Mutating a nanobody against a Phnomibacter DUF5615 protein

The target was a DUF5615 domain-containing protein from Phnomibacter, and the sequence used may be just one domain of it. The site lay near its C-terminal end, where a helix sits beside a pair of strands and their connecting loop. All structures and outcomes here came from computation, and none was measured in an experiment.

Target sequence: MTNSIAIVTDECVDYAITTTLRNAGFEVYAISEQNPAIKDKDVLAIAFAQQALLITEDKDFGELVIRLQLPNNGILLVKMMEAHSQIKAALVLQILQQYNTTLLKAFSVLDANKFRTRSTT

Starting nanobody: QVQLVESGGGLVQAGGSLRLSCAASRRLSSIAAMAWFRQAPGKEREFVAKIEMLRGSTTYGDSVKGRFTISRDKGKNTVYLQMDSLKPEDTAVYYCAASDSIPLGNGASLFDYWGQGTQVTVSS

Modelled complex:
């Protein structure tokens, strides 16, 4: 009902995602606006400190966080690099609306055809 | 390889009901969605229903809405298809399907695992 989650979008994230989520009422901290060119470790630290879901399109970064069990509040990996920006953003919005706080406890992957989520707790 | 086992098929008169079951032949910790498809002789495989295993969210094909109900055993890789008000047009082999990911559509190519099928025959 009122469980709007905090979101950090990684620098690599298509800006259409950031704008679409903000227009739908999500609080989004965009690395591309605030902290360009910082290291992945520092991006993760920002998201963790804000108790935010980290959205990234960098598959290597997302998988590394899970493999090394780095502290996080949830990761959504978007694997749709060649998709039209508006389609990508709409799918991300749909997933956030459908799963909301469930994403904060999970490593989730979204591509054009499928979504998967795995609890990290 | 994962095996899905369907049961509950058979012969039933029009207007009758059947309940199909599908379970994984061995435990799968990662099944995210399960579905039913059907295929009548000479026709392409048709989407019937799907269910997300975590949230229980369901989707139905237009031809079965209001007559069929998909459900699952929470915490198990088992789904059911309750088929009510059966018509001769429902005659088909019914296939259970499963995916490690939640399909964002209803196409058969989005599902990773398939059962061998169970025959449902609806007599007029």
């Amino acid at each position: 009902m009122t469980n709007s989650i905090a979101i950090v979008t990684d620098e690599c994230v298509d800006y259409a995602i950031t704008t679409t989520l903000r227009n739908a009422g999500f609080e989004v901290y965009a690395i591309s606006e605030q902290n360009p060119a910082i290291k992945d470790k520092d991006v993760l630290a920002i998201a963790f400190a804000q108790q935010a879901l980290l959205i990234t399109e960098d598959k290597d970064f997302g998988e590394l966080v899970i493999r090394l069990q780095l502290p996080n509040n949830g990761i959504l990996l978007v694997k749709m690099m060649e998709a039209h920006s508006q389609i990508k953003a709409a799918l991300v919005l749909q997933i956030l609306q459908q799963y909301n706080t469930t994403l904060l406890k999970a490593f989730s992957v979204l591509d054009a055809n499928k979504f998967r989520t795995r609890s990290t707790t | 390889q994962v095996q899905l086992v369907e049961s509950g098929g058979g012969l039933v008169q029009a207007g009758g009901s059947l309940r199909l079951s599908c379970a994984a032949s061995r435990r799968l910790s990662s099944i995210a969605a399960m579905a039913w498809f059907r295929q009548a002789p000479g026709k392409e495989r048709e989407f019937v229903a799907k269910i997300e295993m975590l949230r229980g969210s369901t989707t139905y094909g237009d031809s079965v809405k209001g007559r069929f109900t998909i459900s699952r055993d929470k915490g198990k890789n088992t789904v059911y298809l309750q088929m009510d008000s059966l018509k001769p047009e429902d005659t088909a082999v019914y296939y259970c399907a499963a995916s490690d990911s939640i399909p964002l559509g209803n196409g058969a190519s989005l599902f990773d695992y398939w059962g061998q099928g169970t025959q449902v025959t609806v007599s007029s």

Numbering runs sequentially along each chain and follows no antibody scheme. At the start, the binder's CDR2 faced the target's helix at Q98 and Y99, while CDR3 ran along target N113, K114 and F115. Each trial made one binder mutation in the working design, meaning the best design up to that point, and was compared with it.

Trial 1 changed R to L at position 55, in CDR2, and gave a better predicted binder. The arginine had rested against target Q98 and Y99. Leucine kept only the Y99 contact, but the neighboring binder L54 now lay against that tyrosine too. A compact nonpolar side chain probably suited the aromatic ring better than a long charged one. L55 joined the working design.

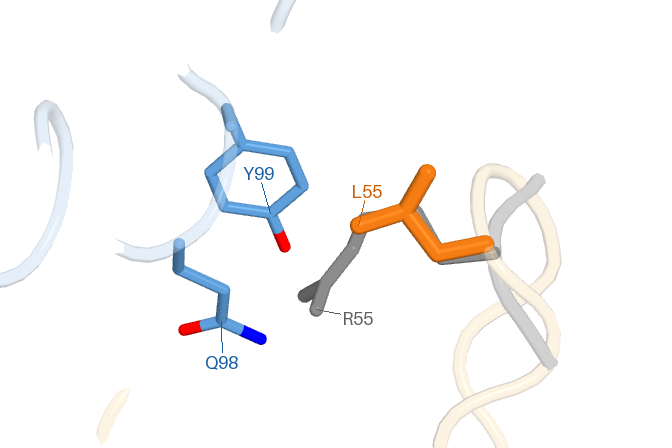
R to L at binder position 55 near target Q98 and Y99, with the old side chain in gray, the new one in orange and target residues in blue. Each close-up shows one of several predicted models, with close polar atoms joined by dashes; the discussion ignores those that don't recur across predictions.

Trial 2 changed I to D at position 31, in CDR1, and the predicted effect was neutral. The isoleucine had no consistent contact with the target. Aspartate formed salt bridges with target R116 and R118, packed against R116 and hydrogen-bonded to the backbone of T117. Those contacts did not explain the flat result, though exposed charge pairs often gain little over their interactions with water. I31 stayed.

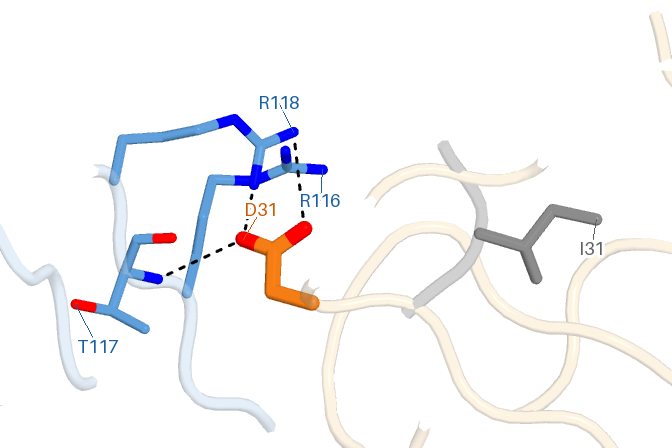
I to D at binder position 31 near target R116, T117 and R118, with the old binder laid onto the new pose.

In trial 3, E to F at position 52 in CDR2 was computed to be strongly unfavorable. The glutamate had only grazed target Y99, and the variant could not be placed on the target with confidence. A bulky ring may not have fitted there, but there were no reliable new contacts to check that against. E52 was kept.

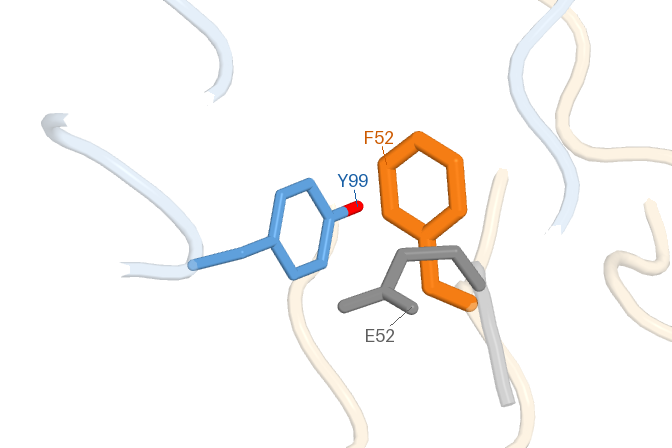
E to F at binder position 52 beside target Y99, with the variant laid onto the earlier design's pose.

With L to F at position 55 in trial 4, predicted affinity fell sharply. Leucine had packed against target Y99, whereas phenylalanine left the binding mode uncertain. Both are hydrophobic, so size or shape was the likelier problem. The leucine remained.

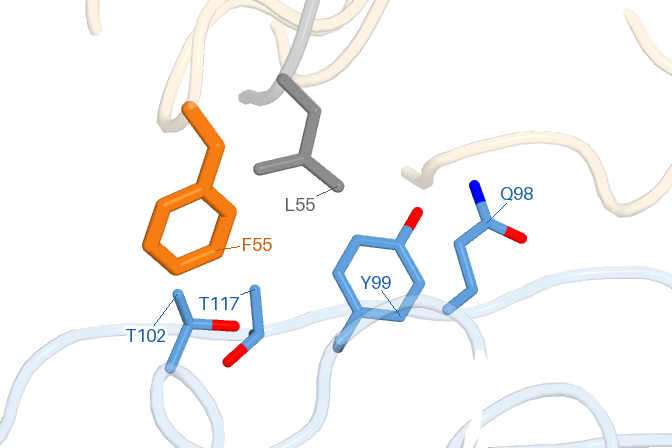
L to F at binder position 55, with target Q98, Y99, T102 and T117.

Trial 5 changed S to Y at position 57, also in CDR2, and predicted affinity rose. Serine had hardly reached target Q98. Tyrosine lay against both Q98 and Y99 and made a hydrogen bond to the Q98 backbone. Its length apparently bridged a gap to the helix, with a ring for packing and a hydroxyl able to bond. Y57 was carried forward.

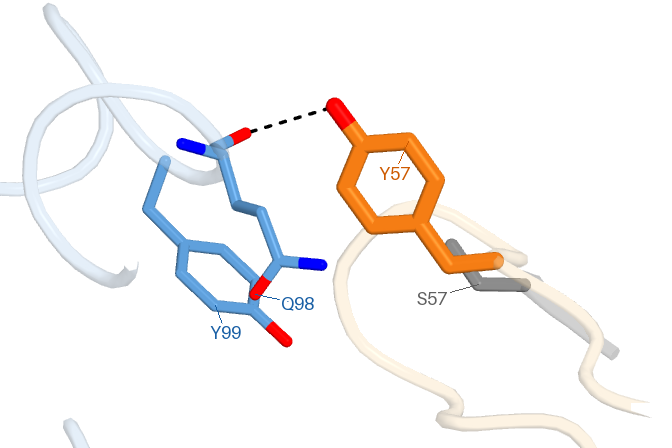
S to Y at binder position 57, with target Q98 and Y99.

Trial 6, M to L at position 53 in CDR2, produced a much poorer predicted binder. Neither side chain was in steady contact with the target, yet binder E52, L54 and Y57 all lost their packing against target Y99. Methionine may have supported the loop's shape in a way that the branched leucine could not. M53 stayed.

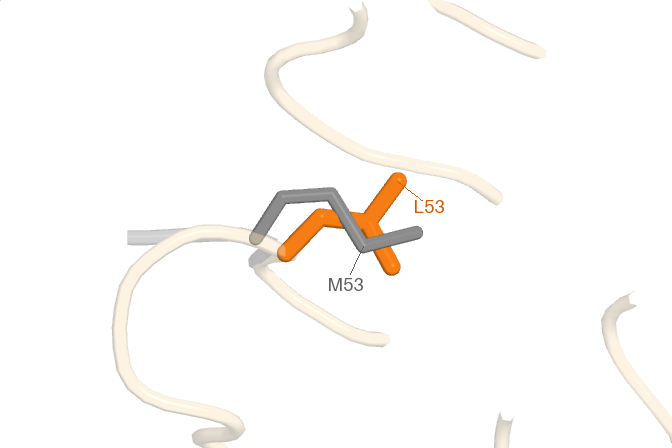
M to L at binder position 53, with no target residue close enough to be drawn.

For trial 7, S to G at position 101 in CDR3, the predicted effect was positive. Serine had packed against target K114, while glycine merely brushed K114, F115 and R116. The gains appeared next door, where binder D100 formed salt bridges with K114 and R116, and binder S99 hydrogen-bonded to K114, although binder E52 stopped packing on target Y99. Glycine's small size and flexible backbone plausibly let its neighbors settle against the strand. The working design now carried L55, Y57 and G101.

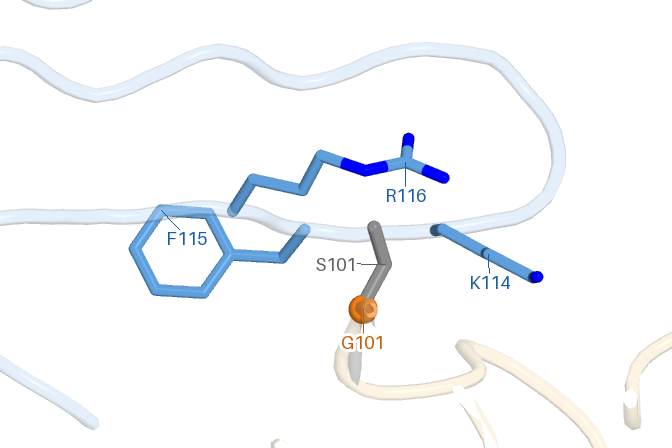
S to G at binder position 101, with target K114, F115 and R116.

Trial 8 changed L to G at position 110, in CDR3, leaving the nanobody less likely to bind, by the model. The leucine had covered target N113 while its backbone hydrogen-bonded to K114. Glycine retained just a faint contact with K114, so it probably both removed packing surface and loosened the backbone. The mutation was dropped.

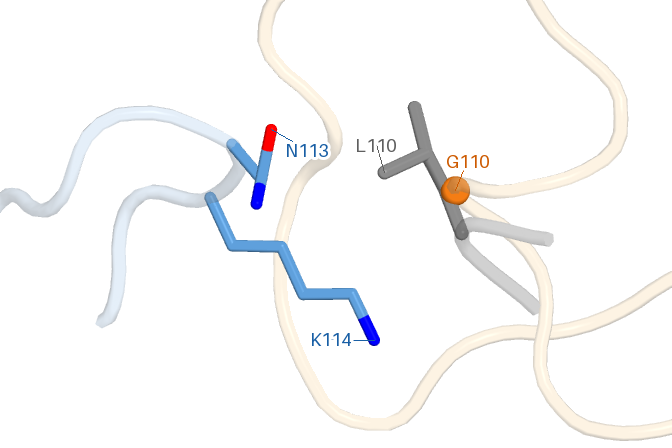
L to G at binder position 110, with target N113 and K114.

Trial 9 changed L to F at position 104, in CDR3, and the predicted effect was strongly negative. Leucine had sat against the target's L91, L110, N113 and K114, with a backbone-to-backbone hydrogen bond to N113. Phenylalanine kept all of this and also reached target I95, A112 and F115. Across the interface, however, binder L54 lost target Y99, T102 and T117, while binder E52 picked up a hydrogen bond to target Q98. The larger ring may have shifted the nanobody enough to unseat CDR2. L104 was retained.

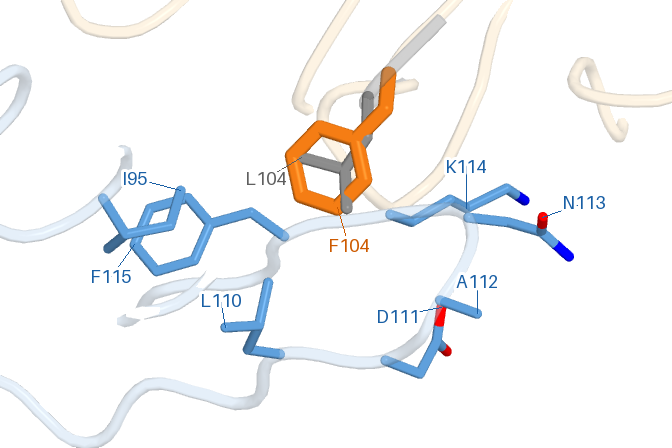
L to F at binder position 104, with target I95, L110, D111, A112, N113, K114 and F115.

In trial 10, L to E at position 110 was computed to be unfavorable. The backbone hydrogen bond to target K114 survived, but the packing on target N113 went, as did the salt bridge from binder D100 to K114. Glycine and glutamate had both given up N113, which suggested that leucine's nonpolar bulk was useful there. The binder kept L110.

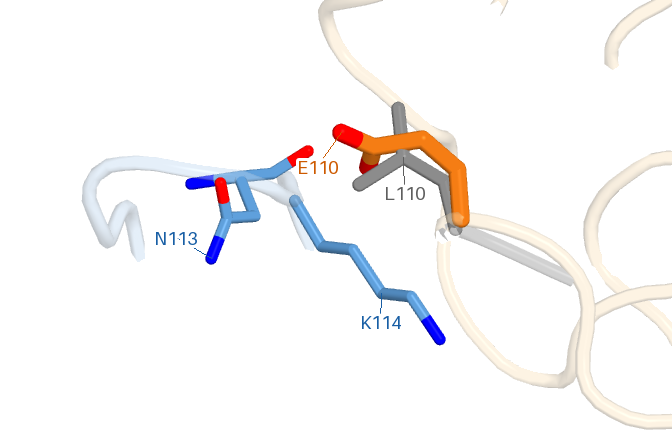
L to E at binder position 110, with target N113 and K114.

With D to G at position 112 in CDR3, trial 11 gave a poorer predicted binder. The aspartate had formed a salt bridge with target K114, and glycine made no lasting contact. Losing that charge pair was the simplest explanation. D112 stayed.

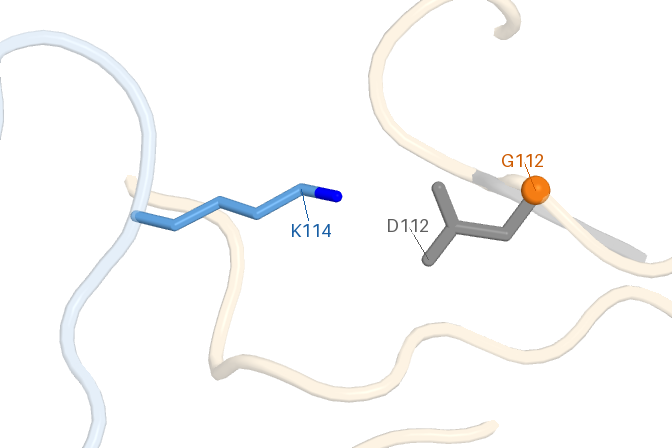
D to G at binder position 112, with target K114.

Trial 12 changed L to P at position 104, and predicted affinity fell steeply. Where leucine had both packed into the site and paired its backbone with target N113, the proline variant had no dependable placement. Proline lacks a backbone NH and restricts the chain's geometry, either of which could have disrupted that pairing. It was not adopted.

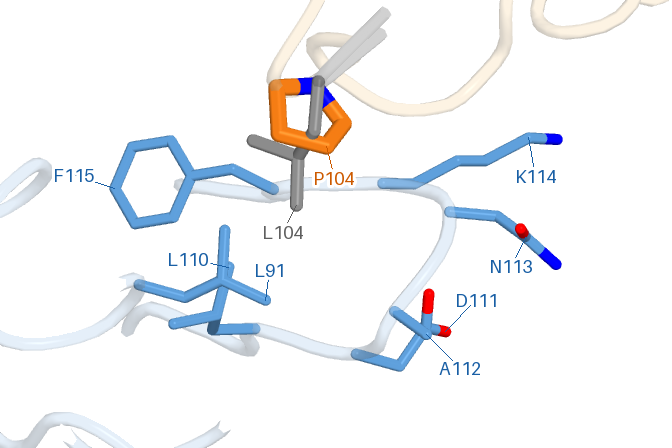
L to P at binder position 104, with target L91, L110, D111, A112, N113, K114 and F115.

After L to N at position 55 in trial 13, the nanobody was much less likely to bind, by the model. Asparagine only skimmed target Y99, and binder L54 came away from target Y99, T102 and T117. A new hydrogen bond from binder E52 to target Q98 did not compensate. Asparagine is close to leucine in size, so its polarity was the probable fault. L55 stayed.

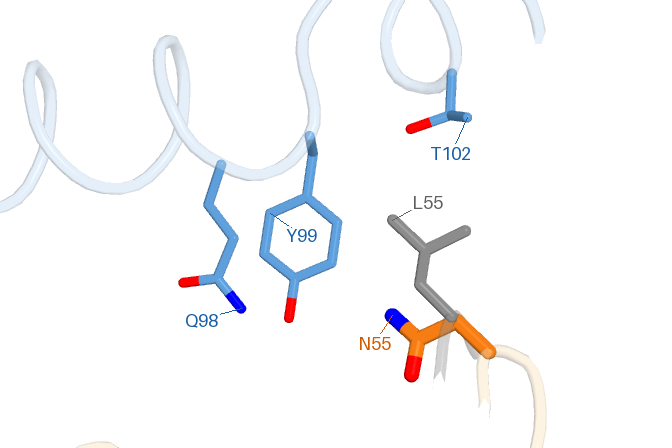
L to N at binder position 55, with target Q98, Y99 and T102.

Trial 14, D to E at position 112, left predicted affinity about the same. Glutamate preserved the salt bridge to target K114, while binder D100 lost its own bridge to K114 and gained a backbone hydrogen bond to target R116. Taken with the glycine result, this suggested that charge mattered more than length at 112. The working design kept the aspartate.

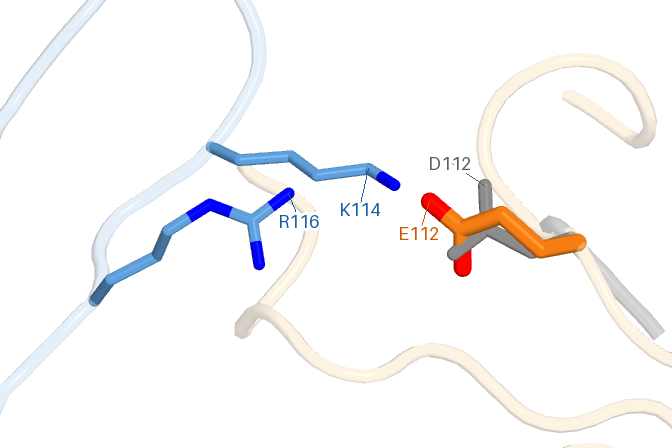
D to E at binder position 112, with target K114 and R116.

Trial 15 changed L to H at position 55 and was computed to be highly unfavorable. Histidine still packed against target Y99 and added T102, but binder L54 again lost target Y99, T102 and T117. The ring may have displaced its neighbor, so touching Y99 from position 55 was apparently not enough. The mutation was discarded.

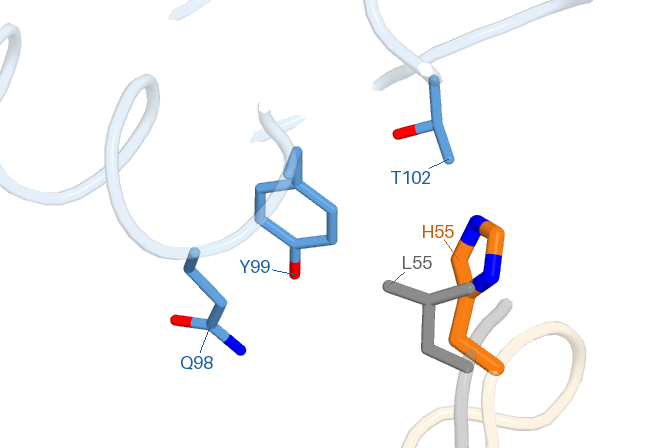
L to H at binder position 55, with target Q98, Y99 and T102.

For L to S at position 55 in trial 16, the predicted effect was large and negative. Serine did not hold leucine's contact with target Y99. As with asparagine, binder L54 lost its packing and binder E52 bonded to target Q98. Across the variants here, a medium-sized aliphatic side chain seemed best at keeping L54 seated, and the original arginine may have partly served through its hydrocarbon stem. Leucine remained in place.

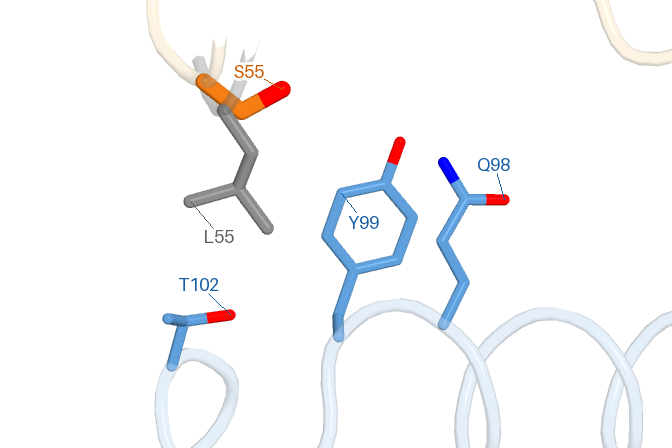
L to S at binder position 55, with target Q98, Y99 and T102.

In trial 17, D to Y at position 100 in CDR3 lowered predicted affinity. Aspartate had paired with both K114 and R116 on the target, whereas tyrosine scarcely met K114. An uncharged ring was presumably a poor substitute beside these basic side chains. D100 was kept.

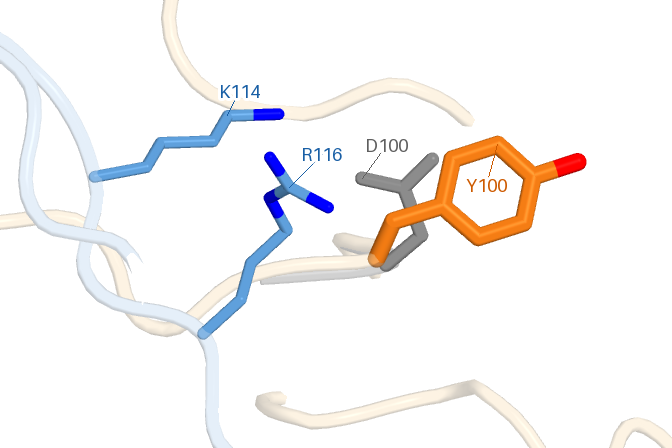
D to Y at binder position 100, with target K114 and R116.

Trial 18 changed E to T at position 52, and the result was a far poorer predicted binder. Glutamate had by now been hydrogen-bonding to target Y99, but threonine made only marginal contact, and binder L54 lost target Y99, T102 and T117. Since phenylalanine had also fared badly, glutamate's combination of reach and a polar tip probably helped to position CDR2. E52 stayed.

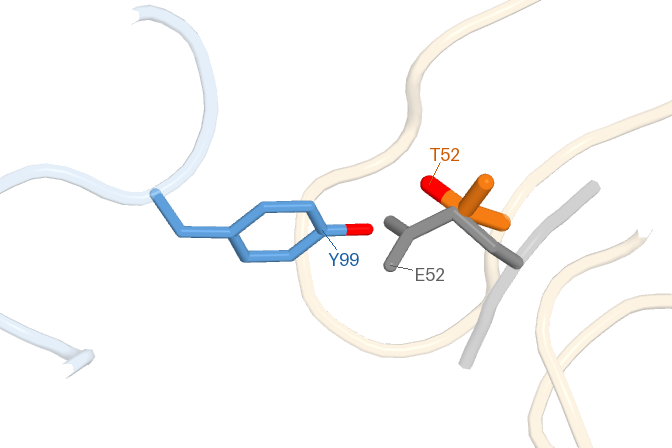
E to T at binder position 52, with target Y99.

The best design overall was the one from trial 7, combining R to L at position 55, S to Y at position 57 and S to G at position 101. It was a far better predicted binder than the starting nanobody, and its interface was modelled with confidence.

Final nanobody: QVQLVESGGGLVQAGGSLRLSCAASRRLSSIAAMAWFRQAPGKEREFVAKIEMLLGYTTYGDSVKGRFTISRDKGKNTVYLQMDSLKPEDTAVYYCAASDGIPLGNGASLFDYWGQGTQVTVSS

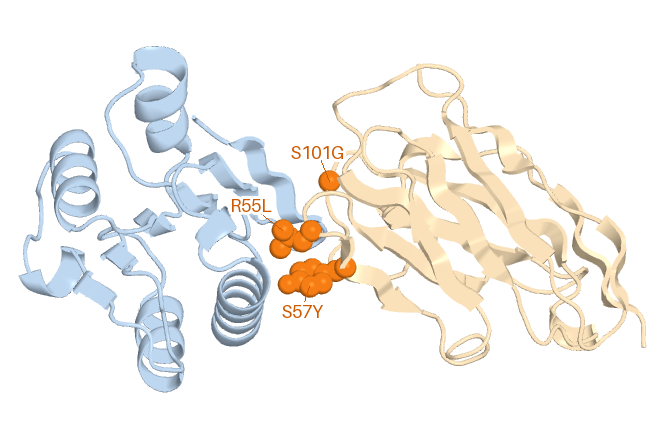
The final complex, with the target in pale blue, the binder in pale orange and the side chains that differ from the start as orange spheres.

On the target's helix, the predictions favored surrounding Y99 with CDR2: a hydrogen-bonding glutamate at binder position 52, leucines at 54 and 55, and a tyrosine at 57 that also reached target Q98. Methionine at 53 was preferred to leucine despite making no steady contact. Binder L54 was never mutated, but every variant that lost its packing was predicted to be much poorer.

Along the target's strand and loop, they favored acidic residues at binder positions 100 and 112 facing target K114 and R116, with either aspartate or glutamate at 112. They also favored glycine at 101 and leucines at 104 and 110. Binder I102 and L104 paired their backbones with target F115 and N113, and binder S99 hydrogen-bonded to K114, though positions 99 and 102 went untested. The predictions argued against rings or small polar residues at 55, phenylalanine or threonine at 52, phenylalanine or proline at 104, glycine or glutamate at 110, and removing either CDR3 acid. Extra contacts alone were a poor guide, particularly when they came at the expense of CDR2's fit around target Y99.